# Mutating an antibody Fv against a Butyricicoccus sporulation protein

The target is a sporulation protein from Butyricicoccus: MGDPTVELDGNRSVVITGRCAITLYSETEMRVRCGGLTVRVSGDGLELRTLDEAELSIVGLIAEVGFLTGEG

The starting Fv, with heavy (HC) and light (LC) chains each numbered sequentially: VH: DVKLQESGGGLVQPGGSLKLSCAASGFTFSSYMMSWVRQTPEKRLEWVAYIFGGNSLIYYPDTVKGRFTISRDNAKNTLYLQMNSLKEDTAMYYCARLIELDEGHLGMDVWGAGTTVTVSS VL: DIQMTQSPSSLSASLGGKVTITCKASQDLYNDVAWYQHKPGKGPRLLIHYADRLLPGIPSRFSGSGSGRDYSFSISNLEPEDIATYYCLQHVFLFTFGGGTKLEIK

Structure prediction before any mutation:
């Protein structure tokens, strides 16, 4: 399956792997589209640390990591 | 009324440069992602770039990466496309407002009428 | 890269009739397909997103369907203002348009 991997280091860092693109970007919320799945990261002081074709990482004070499927 | 108006198109020689502008009105420009899309003489639509609310997060396809630079001036409500090293880039260039329609799903809901770029010797 | 194969490239139909346009993708799009209408002298107009969801103000005679790699767009009760070129678009990863379908009405 082409699903992403999501790996947390406590509540301070998340690494998302797969062919993904950011679709919303702010210090309090980021959304990352990976195939059929959107990963929502919310918190405070969020920063994008790495971004390439295979992975991206978000750091900061993470309050929530969720999955959105596009169901209305 | 939400409006986008492109300008700056024209005739340019191969290897040359041209900068397009897109004036936005009727919405809070800095709050929206923006994009450029072109229509080739063969009537194909090709995505060219998109940019988030600031100048720090930008995506390009490989066909223009390194040659084109999208940018914005939020104080002037203006989107730009700097095009360098022009070659097979003749097209009608459109700017478009990009919105999130459903959680993580994007759409271009408002478009300008376009500006024509012709690369010819 | 995601390829979008749109067919037919052109078609001609009668007023009041129905037409169907297809797009086939090189991979699963998870219904993240949009349909655009483009008339000369204007920018494209977004009609349908997420395969089958009409934008506000779009007449119900426009419809979309499909799943996986295979998607369809239909116009019923054709009217003269439907003369245009229609494009599918994926944005599962970045953006890829189909090759377009020019619709004429006779």
């Amino acid at each position: 399956m082409g699903d992403p991997t999501v790996e947390l280091d406590g509540n301070r860092s998340v690494v998302i792997t797969g062919r993904c693109a950011i679709t919303l970007y702010s210090e309090t919320e980021m959304r990352v589209r990976c195939g059929g799945l959107t990963v929502r990261v919310s918190g405070d002081g969020l920063e994008l640390r790495t971004l390439d074709e295979a992975e991206l990482s978000i750091v900061g004070l993470i309050a929530e990591v969720g999955f959105l499927t596009g169901e209305g | 009324d939400v409006k986008l108006q492109e300008s700056g198109g024209g005739l340019v020689q191969p290897g040359g440069s041209l900068k397009l502008s897109c004036a936005a009105s009727g919405f809070t420009f800095s709050s929206y992602m923006m994009s450029w899309v072109r229509q080739t003489p063969e009537k194909r639509l090709e995505w060219v770039a998109y940019i988030f609310g600031g100048n720090s997060l930008i995506y390009y396809p490989d066909t223009v990466k390194g040659r084109f630079t999208i940018s914005r001036d939020n104080a002037k409500n203006t989107l730009y496309l700097q095009m360098n090293s022009l070659k097979e880039d003749t097209a009608m260039y459109y700017c478009a407002r990009l919105i999130e329609l459903d959680e993580g799903h994007l759409g271009m809901d408002v478009w300008g009428a376009g500006t024509t770029v012709t690369v010819s010797s | 890269d995601i390829q979008m194969t749109q067919s037919p490239s052109s078609l001609s139909a009668s007023l009041g009739g129905k037409v169907t346009i297809t797009c086939k993708a090189s991979q699963d799009l998870y219904n993240d397909v949009a349909w655009y209408q483009h008339k000369p002298g204007k920018g494209p107009r977004l009609l349908i997103h997420y395969a089958d969801r009409l934008l506000p103000g779009i007449p119900s005679r426009f419809s979309g369907s499909g799943s996986g790699r295979d998607y369809s767009f239909s116009i019923s009760n054709l009217e003269p203002e439907d003369i245009a070129t229609y494009y599918c678009l994926q944005h599962v990863f970045l953006f890829t348009f189909g090759g377009g379908t020019k619709l004429e009405i006779k």

All structures and effects on binding here are a model's plausible guesses, not measurements.

## HC E103N/G104D

HC E103 rests on target L68 and hydrogen-bonds through its backbone to T38, while HC G104 only grazes the target. What does E103N/G104D do?

Predicted binding is about the same, so the starting design stays. The HC N103 backbone bonds to target R31 instead, and HC D104 makes only glancing contact. Neighbours lose contacts with target T23, R31 and R33, perhaps cancelling any gain.

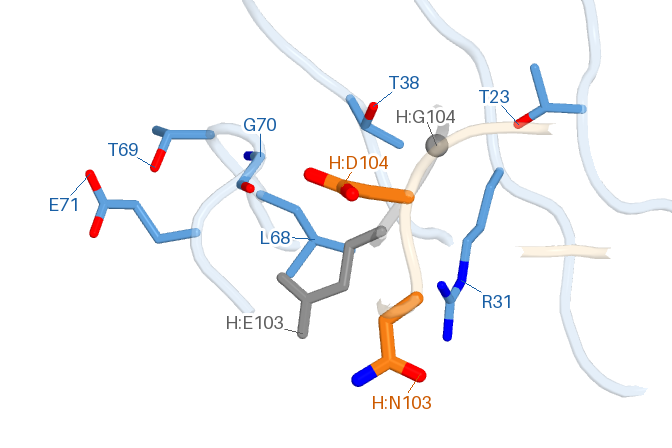
HC E103N/G104D near target R31, T38 and L68, with old side chains gray, new ones orange and target residues blue. Here and below, any dashes link polar atoms that lie close in one sampled model; only those that persist from model to model count as bonds in the text.

## HC L57E and LC L29Y/V92I/F93G

HC L57 lies against target I22 and Y25. LC L29 brushes target R33, LC V92 meets G35, and LC F93 covers R19, C20 and A21. What if all four change?

The design is predicted to bind more weakly, and the model cannot place it reliably. Putting a charge against a hydrophobic patch and deleting an aromatic ring are both plausible causes.

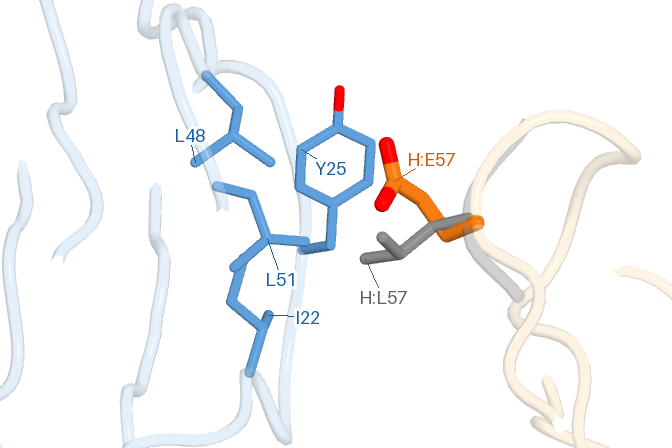
HC L57E, overlaid on the earlier pose, beside target I22 and Y25.

## HC S56D/G104D

HC S56 skims target Y25, and HC G104 skims target T23, R31, R33 and T38. How do aspartates fare here?

The pair is predicted to boost binding and is carried forward. HC D104 now sits against target T38 and hydrogen-bonds to it, while HC D56 stays peripheral. An acid may suit the nearby target arginines, but G104D brought no net gain alongside E103N, so neither mutation earns sole credit.

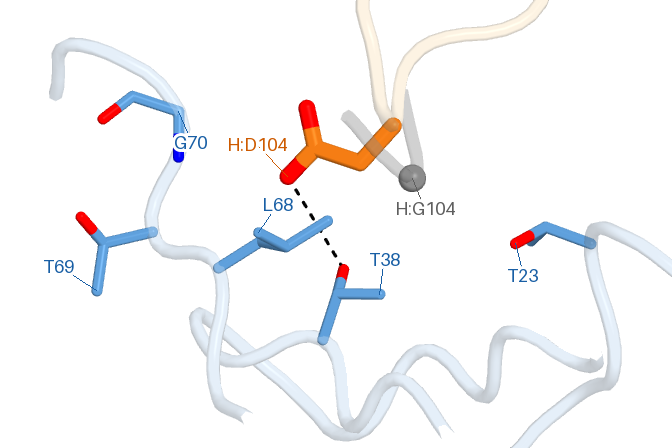
HC G104D beside target T23, T38 and L68.

## HC E103N/H105R and LC D32Y/F93Y

The HC E103 backbone now bonds to target R31, and HC H105 lightly touches R33 and G70. LC D32 forms a salt bridge with target R33, and LC F93 covers R19 to A21. What comes of replacing them together?

This design is superior by the score and becomes the best so far. HC R105 hydrogen-bonds to the target G70 backbone, and LC Y32 leans on R33 in place of the salt bridge. HC N103 and LC Y93 preserve the earlier contacts. The new bond and the ring against arginine may both contribute.

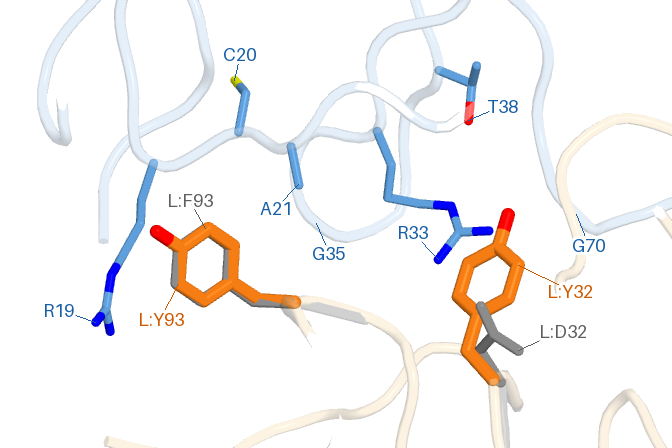
LC D32Y/F93Y with target R19, C20, A21 and R33.

## LC Y30E/Y93W

LC Y30 lies over target G35 and G36, and LC Y93 over R19 to A21. Can glutamate and tryptophan take their places?

The swap is predicted to be severely damaging, leaving no trustworthy pose. Glycines expose flat backbone that a ring probably covers better than glutamate, though the bulkier tryptophan could also be responsible.

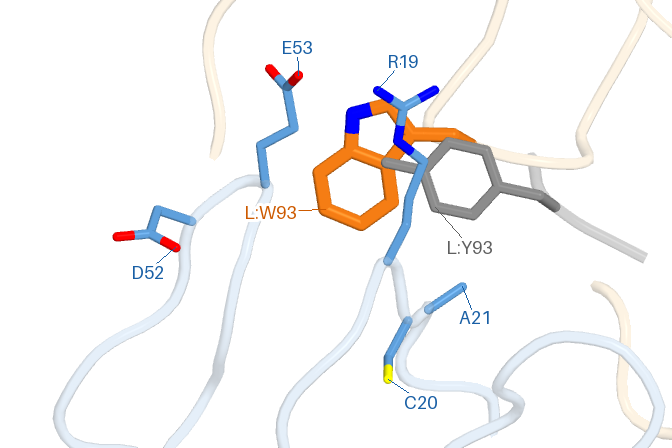
LC Y93W near target R19, C20 and A21.

## HC Y59Q and LC Y32H/V92L/Y93D

HC Y59 contacts target A21 and L51 and hydrogen-bonds to the I22 backbone. LC Y32, V92 and Y93 meet target R33, G35 and R19 to A21, respectively. How does the interface respond to changing all four?

Predicted binding is greatly diminished, and the binder's placement becomes uncertain. Losing three tyrosines probably strips away much of the packing, but no single mutation can be blamed.

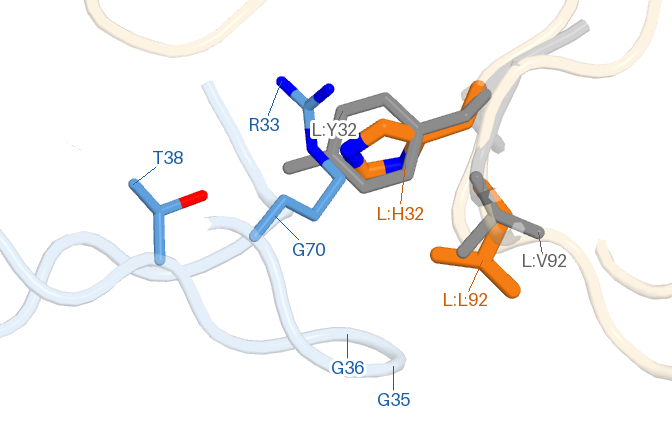
LC Y32H/V92L near target R33, G35 and G36.

## LC Y50H

LC Y50 rests on target G70 and hydrogen-bonds to its backbone. Does a smaller ring matter?

Histidine is predicted to be tolerated, with no clear gain, so tyrosine stays. LC H50 only brushes target G70 and E71, suggesting that the lost contacts contribute little at this stage.

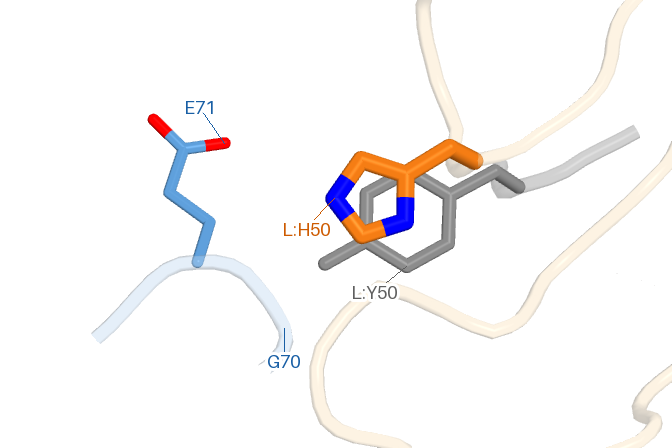
LC Y50H beside target G70 and E71.

## HC Y50S/F52Y/L57I/Y59F

HC Y50 grazes target A21 and I22, while HC F52 spans I22 to Y25. HC L57 meets target I22 and Y25, and HC Y59 holds A21, L51 and the I22 backbone. What happens when this cluster is remodelled?

The design is far inferior by the score. HC Y52 takes over the bond to the target I22 backbone but loses packing on T23 and L24. HC I57 contacts target Y25 and L48, HC F59 contacts I22 and L51, and HC S50 disengages. The rearranged cluster presumably fits the strand less closely.

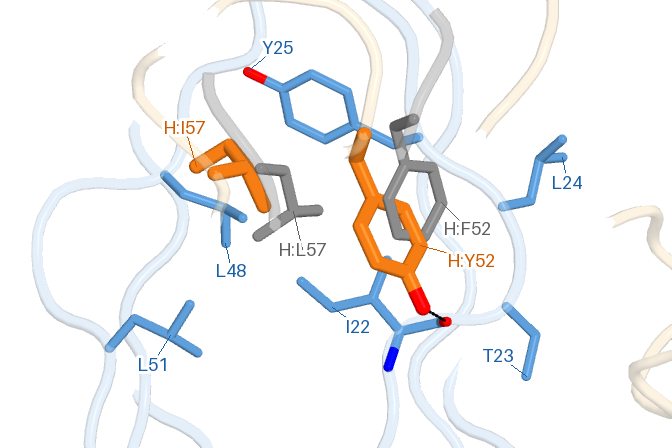
HC F52Y/L57I with target I22, Y25 and L48.

## HC F52L

The HC F52 ring stretches across target I22, T23, L24 and Y25. How does leucine compare?

It is predicted to diminish binding. HC L52 reaches only target I22, and new contacts elsewhere, including a salt bridge from HC K65 to target E53, do not compensate. Broad coverage of this strand seems to matter beyond hydrophobicity alone.

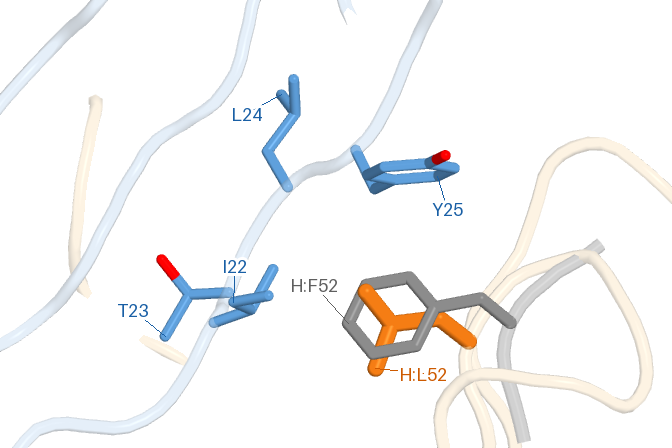
HC F52L against target I22 to Y25.

## LC Y30R

LC Y30 covers target G35 and G36. What would arginine do there?

The model predicts much weaker binding and finds no dependable pose. This mutation stands alone, and it fits the earlier result involving glutamate: the glycine loop appears to prefer a ring to a flexible, charged side chain.

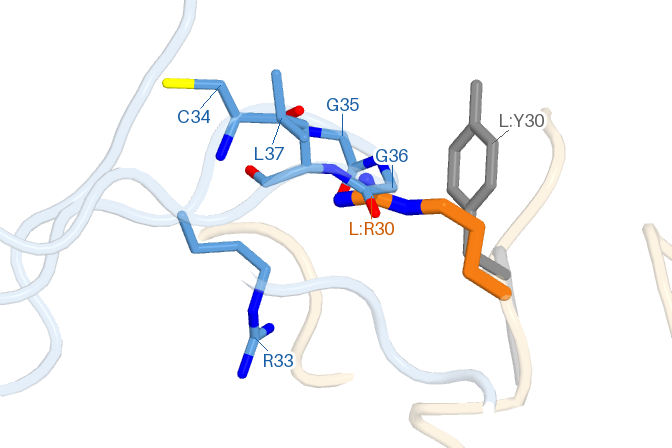
LC Y30R, overlaid on the earlier pose, near target G35 and G36.

## LC H91E

LC H91 hydrogen-bonds to target R33 through its backbone. Does the side chain make a difference?

Glutamate is predicted to be advantageous and joins the best design so far. The backbone bond persists, HC D56 gains packing and a hydrogen bond with target Y25, and LC Y32 reaches G36, although LC Y50 loses its bond to G70. Attraction between the new acid and target R33 is a likely contributor.

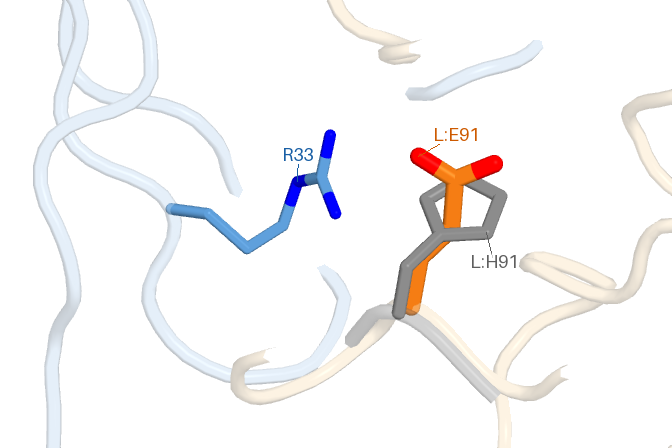
LC H91E beside target R33.

## LC L94Q

LC L94 makes only slight contact with target A21. How does polar glutamine fare?

This design is predicted to bind more weakly. LC Q94 has no lasting target contact, and HC D56 lets go of target Y25. Leucine may help position the binding loops, though the contacts do not show how.

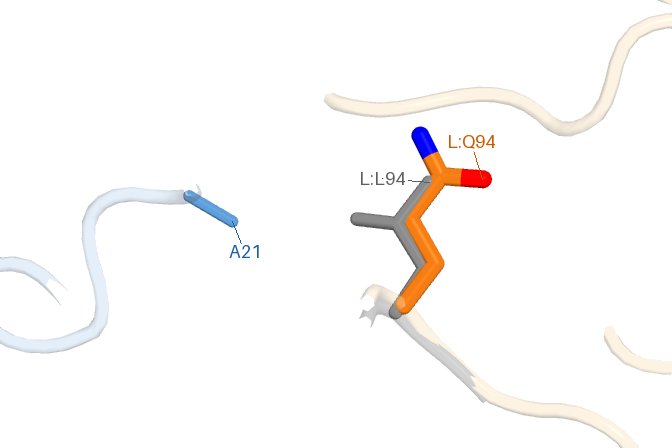
LC L94Q near target A21.

## HC L57M

HC L57 sits on target I22 and Y25. What does the longer methionine offer?

The result is inferior by the score. HC M57 keeps those contacts and adds target L48 and L51, while HC D56 loses its hydrogen bond to Y25. That loss, or methionine's flexibility, may outweigh the extra reach.

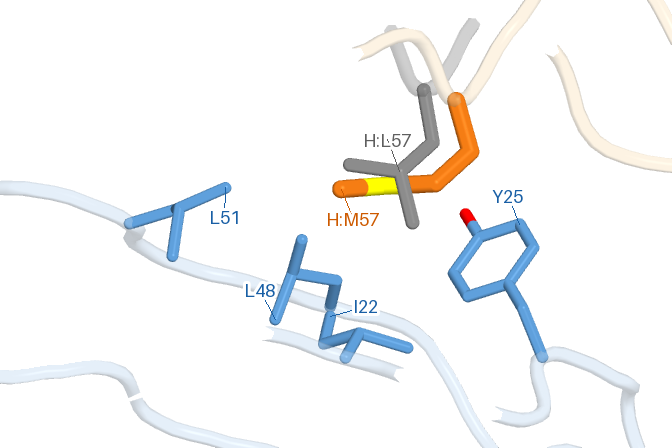
HC L57M among target I22, Y25, L48 and L51.

## HC D56E/D104W and LC E91D/V92Q

HC D56 bonds to target Y25, and HC D104 to T38 and R33. The LC E91 backbone also bonds to target R33, and LC V92 touches G35. What follows from changing them together?

Predicted binding falls sharply. HC W104 lies against target R31, T38 and L68 without aspartate's hydrogen bonds, and HC E56 touches Y25 without bonding. LC D91 keeps its backbone bond and LC Q92 adds a bond to target G35, but neighbours lose their hold on R31 and G70. Disrupted polar contacts are a plausible cause.

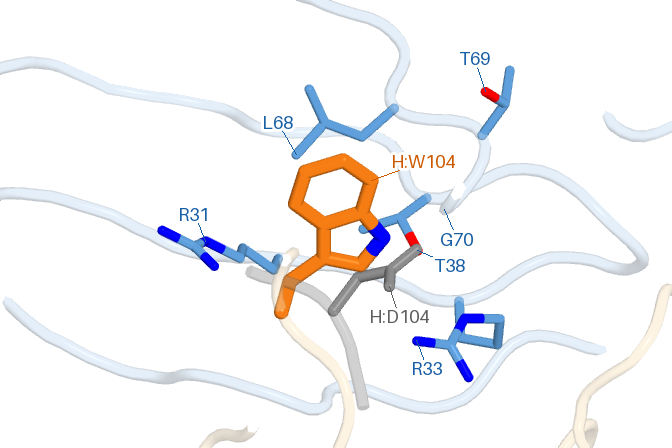
HC D104W near target R31, R33, T38 and L68.

## HC D102G

HC D102 has no consistent contact with the target. What does removing its side chain do?

The design is predicted to bind more tightly, and the mutation is kept. HC G102 merely brushes target R31 and G72, but HC N103 now rests on L68 and hydrogen-bonds to the T69 and G72 backbones. Glycine may let the loop settle against the target's tail, outweighing a lost salt bridge between HC E100 and target R31.

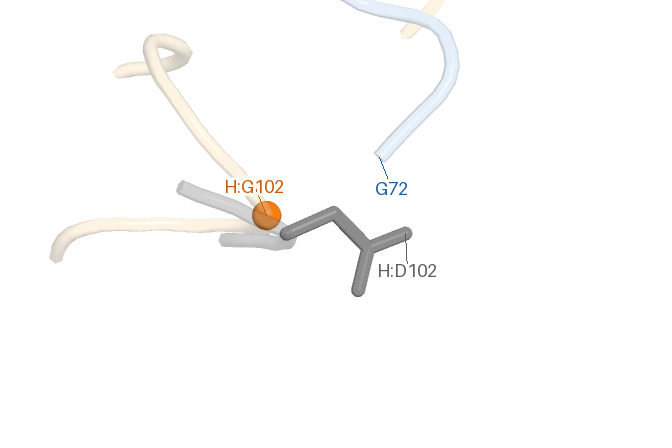
HC D102G near target G72.

## What this target wants

The best design overall carries HC S56D/D102G/E103N/G104D/H105R and LC D32Y/H91E/F93Y. It is predicted to bind far more tightly than the start, with a confidently modelled interface.

Its sequence: VH: DVKLQESGGGLVQPGGSLKLSCAASGFTFSSYMMSWVRQTPEKRLEWVAYIFGGNDLIYYPDTVKGRFTISRDNAKNTLYLQMNSLKEDTAMYYCARLIELGNDRLGMDVWGAGTTVTVSS VL: DIQMTQSPSSLSASLGGKVTITCKASQDLYNYVAWYQHKPGKGPRLLIHYADRLLPGIPSRFSGSGSGRDYSFSISNLEPEDIATYYCLQEVYLFTFGGGTKLEIK

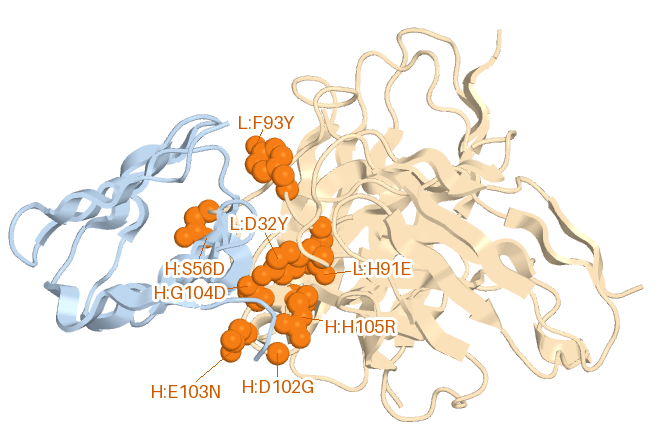
The final complex, with the target pale blue, the binder pale orange and mutated side chains as orange spheres.

The predictions favor broad hydrophobic coverage of target A21 to Y25, with phenylalanine at HC 52, leucine at HC 57 and a tyrosine at HC 59 that also bonds to the backbone. They favor rings on the neighbouring surfaces too: LC Y30 over target G35 and G36 and, on evidence from combined mutations only, LC Y93 over R19 to A21 and LC Y32 against R33.

Around target R33, acids appear welcome. HC D104 and LC E91 both form salt bridges with it in the final model, and HC D104 also bonds to target T38. Glycine at HC 102 seems to help HC N103 and R105 hydrogen-bond to the backbone of the target's tail.

The predictions argue against charge at LC 30, a smaller side chain at HC 52, methionine at HC 57, a polar residue at LC 94 and, less certainly, bulk at HC 104. Touching more of the target does not by itself improve predicted binding, and a residue with almost no contact can still matter.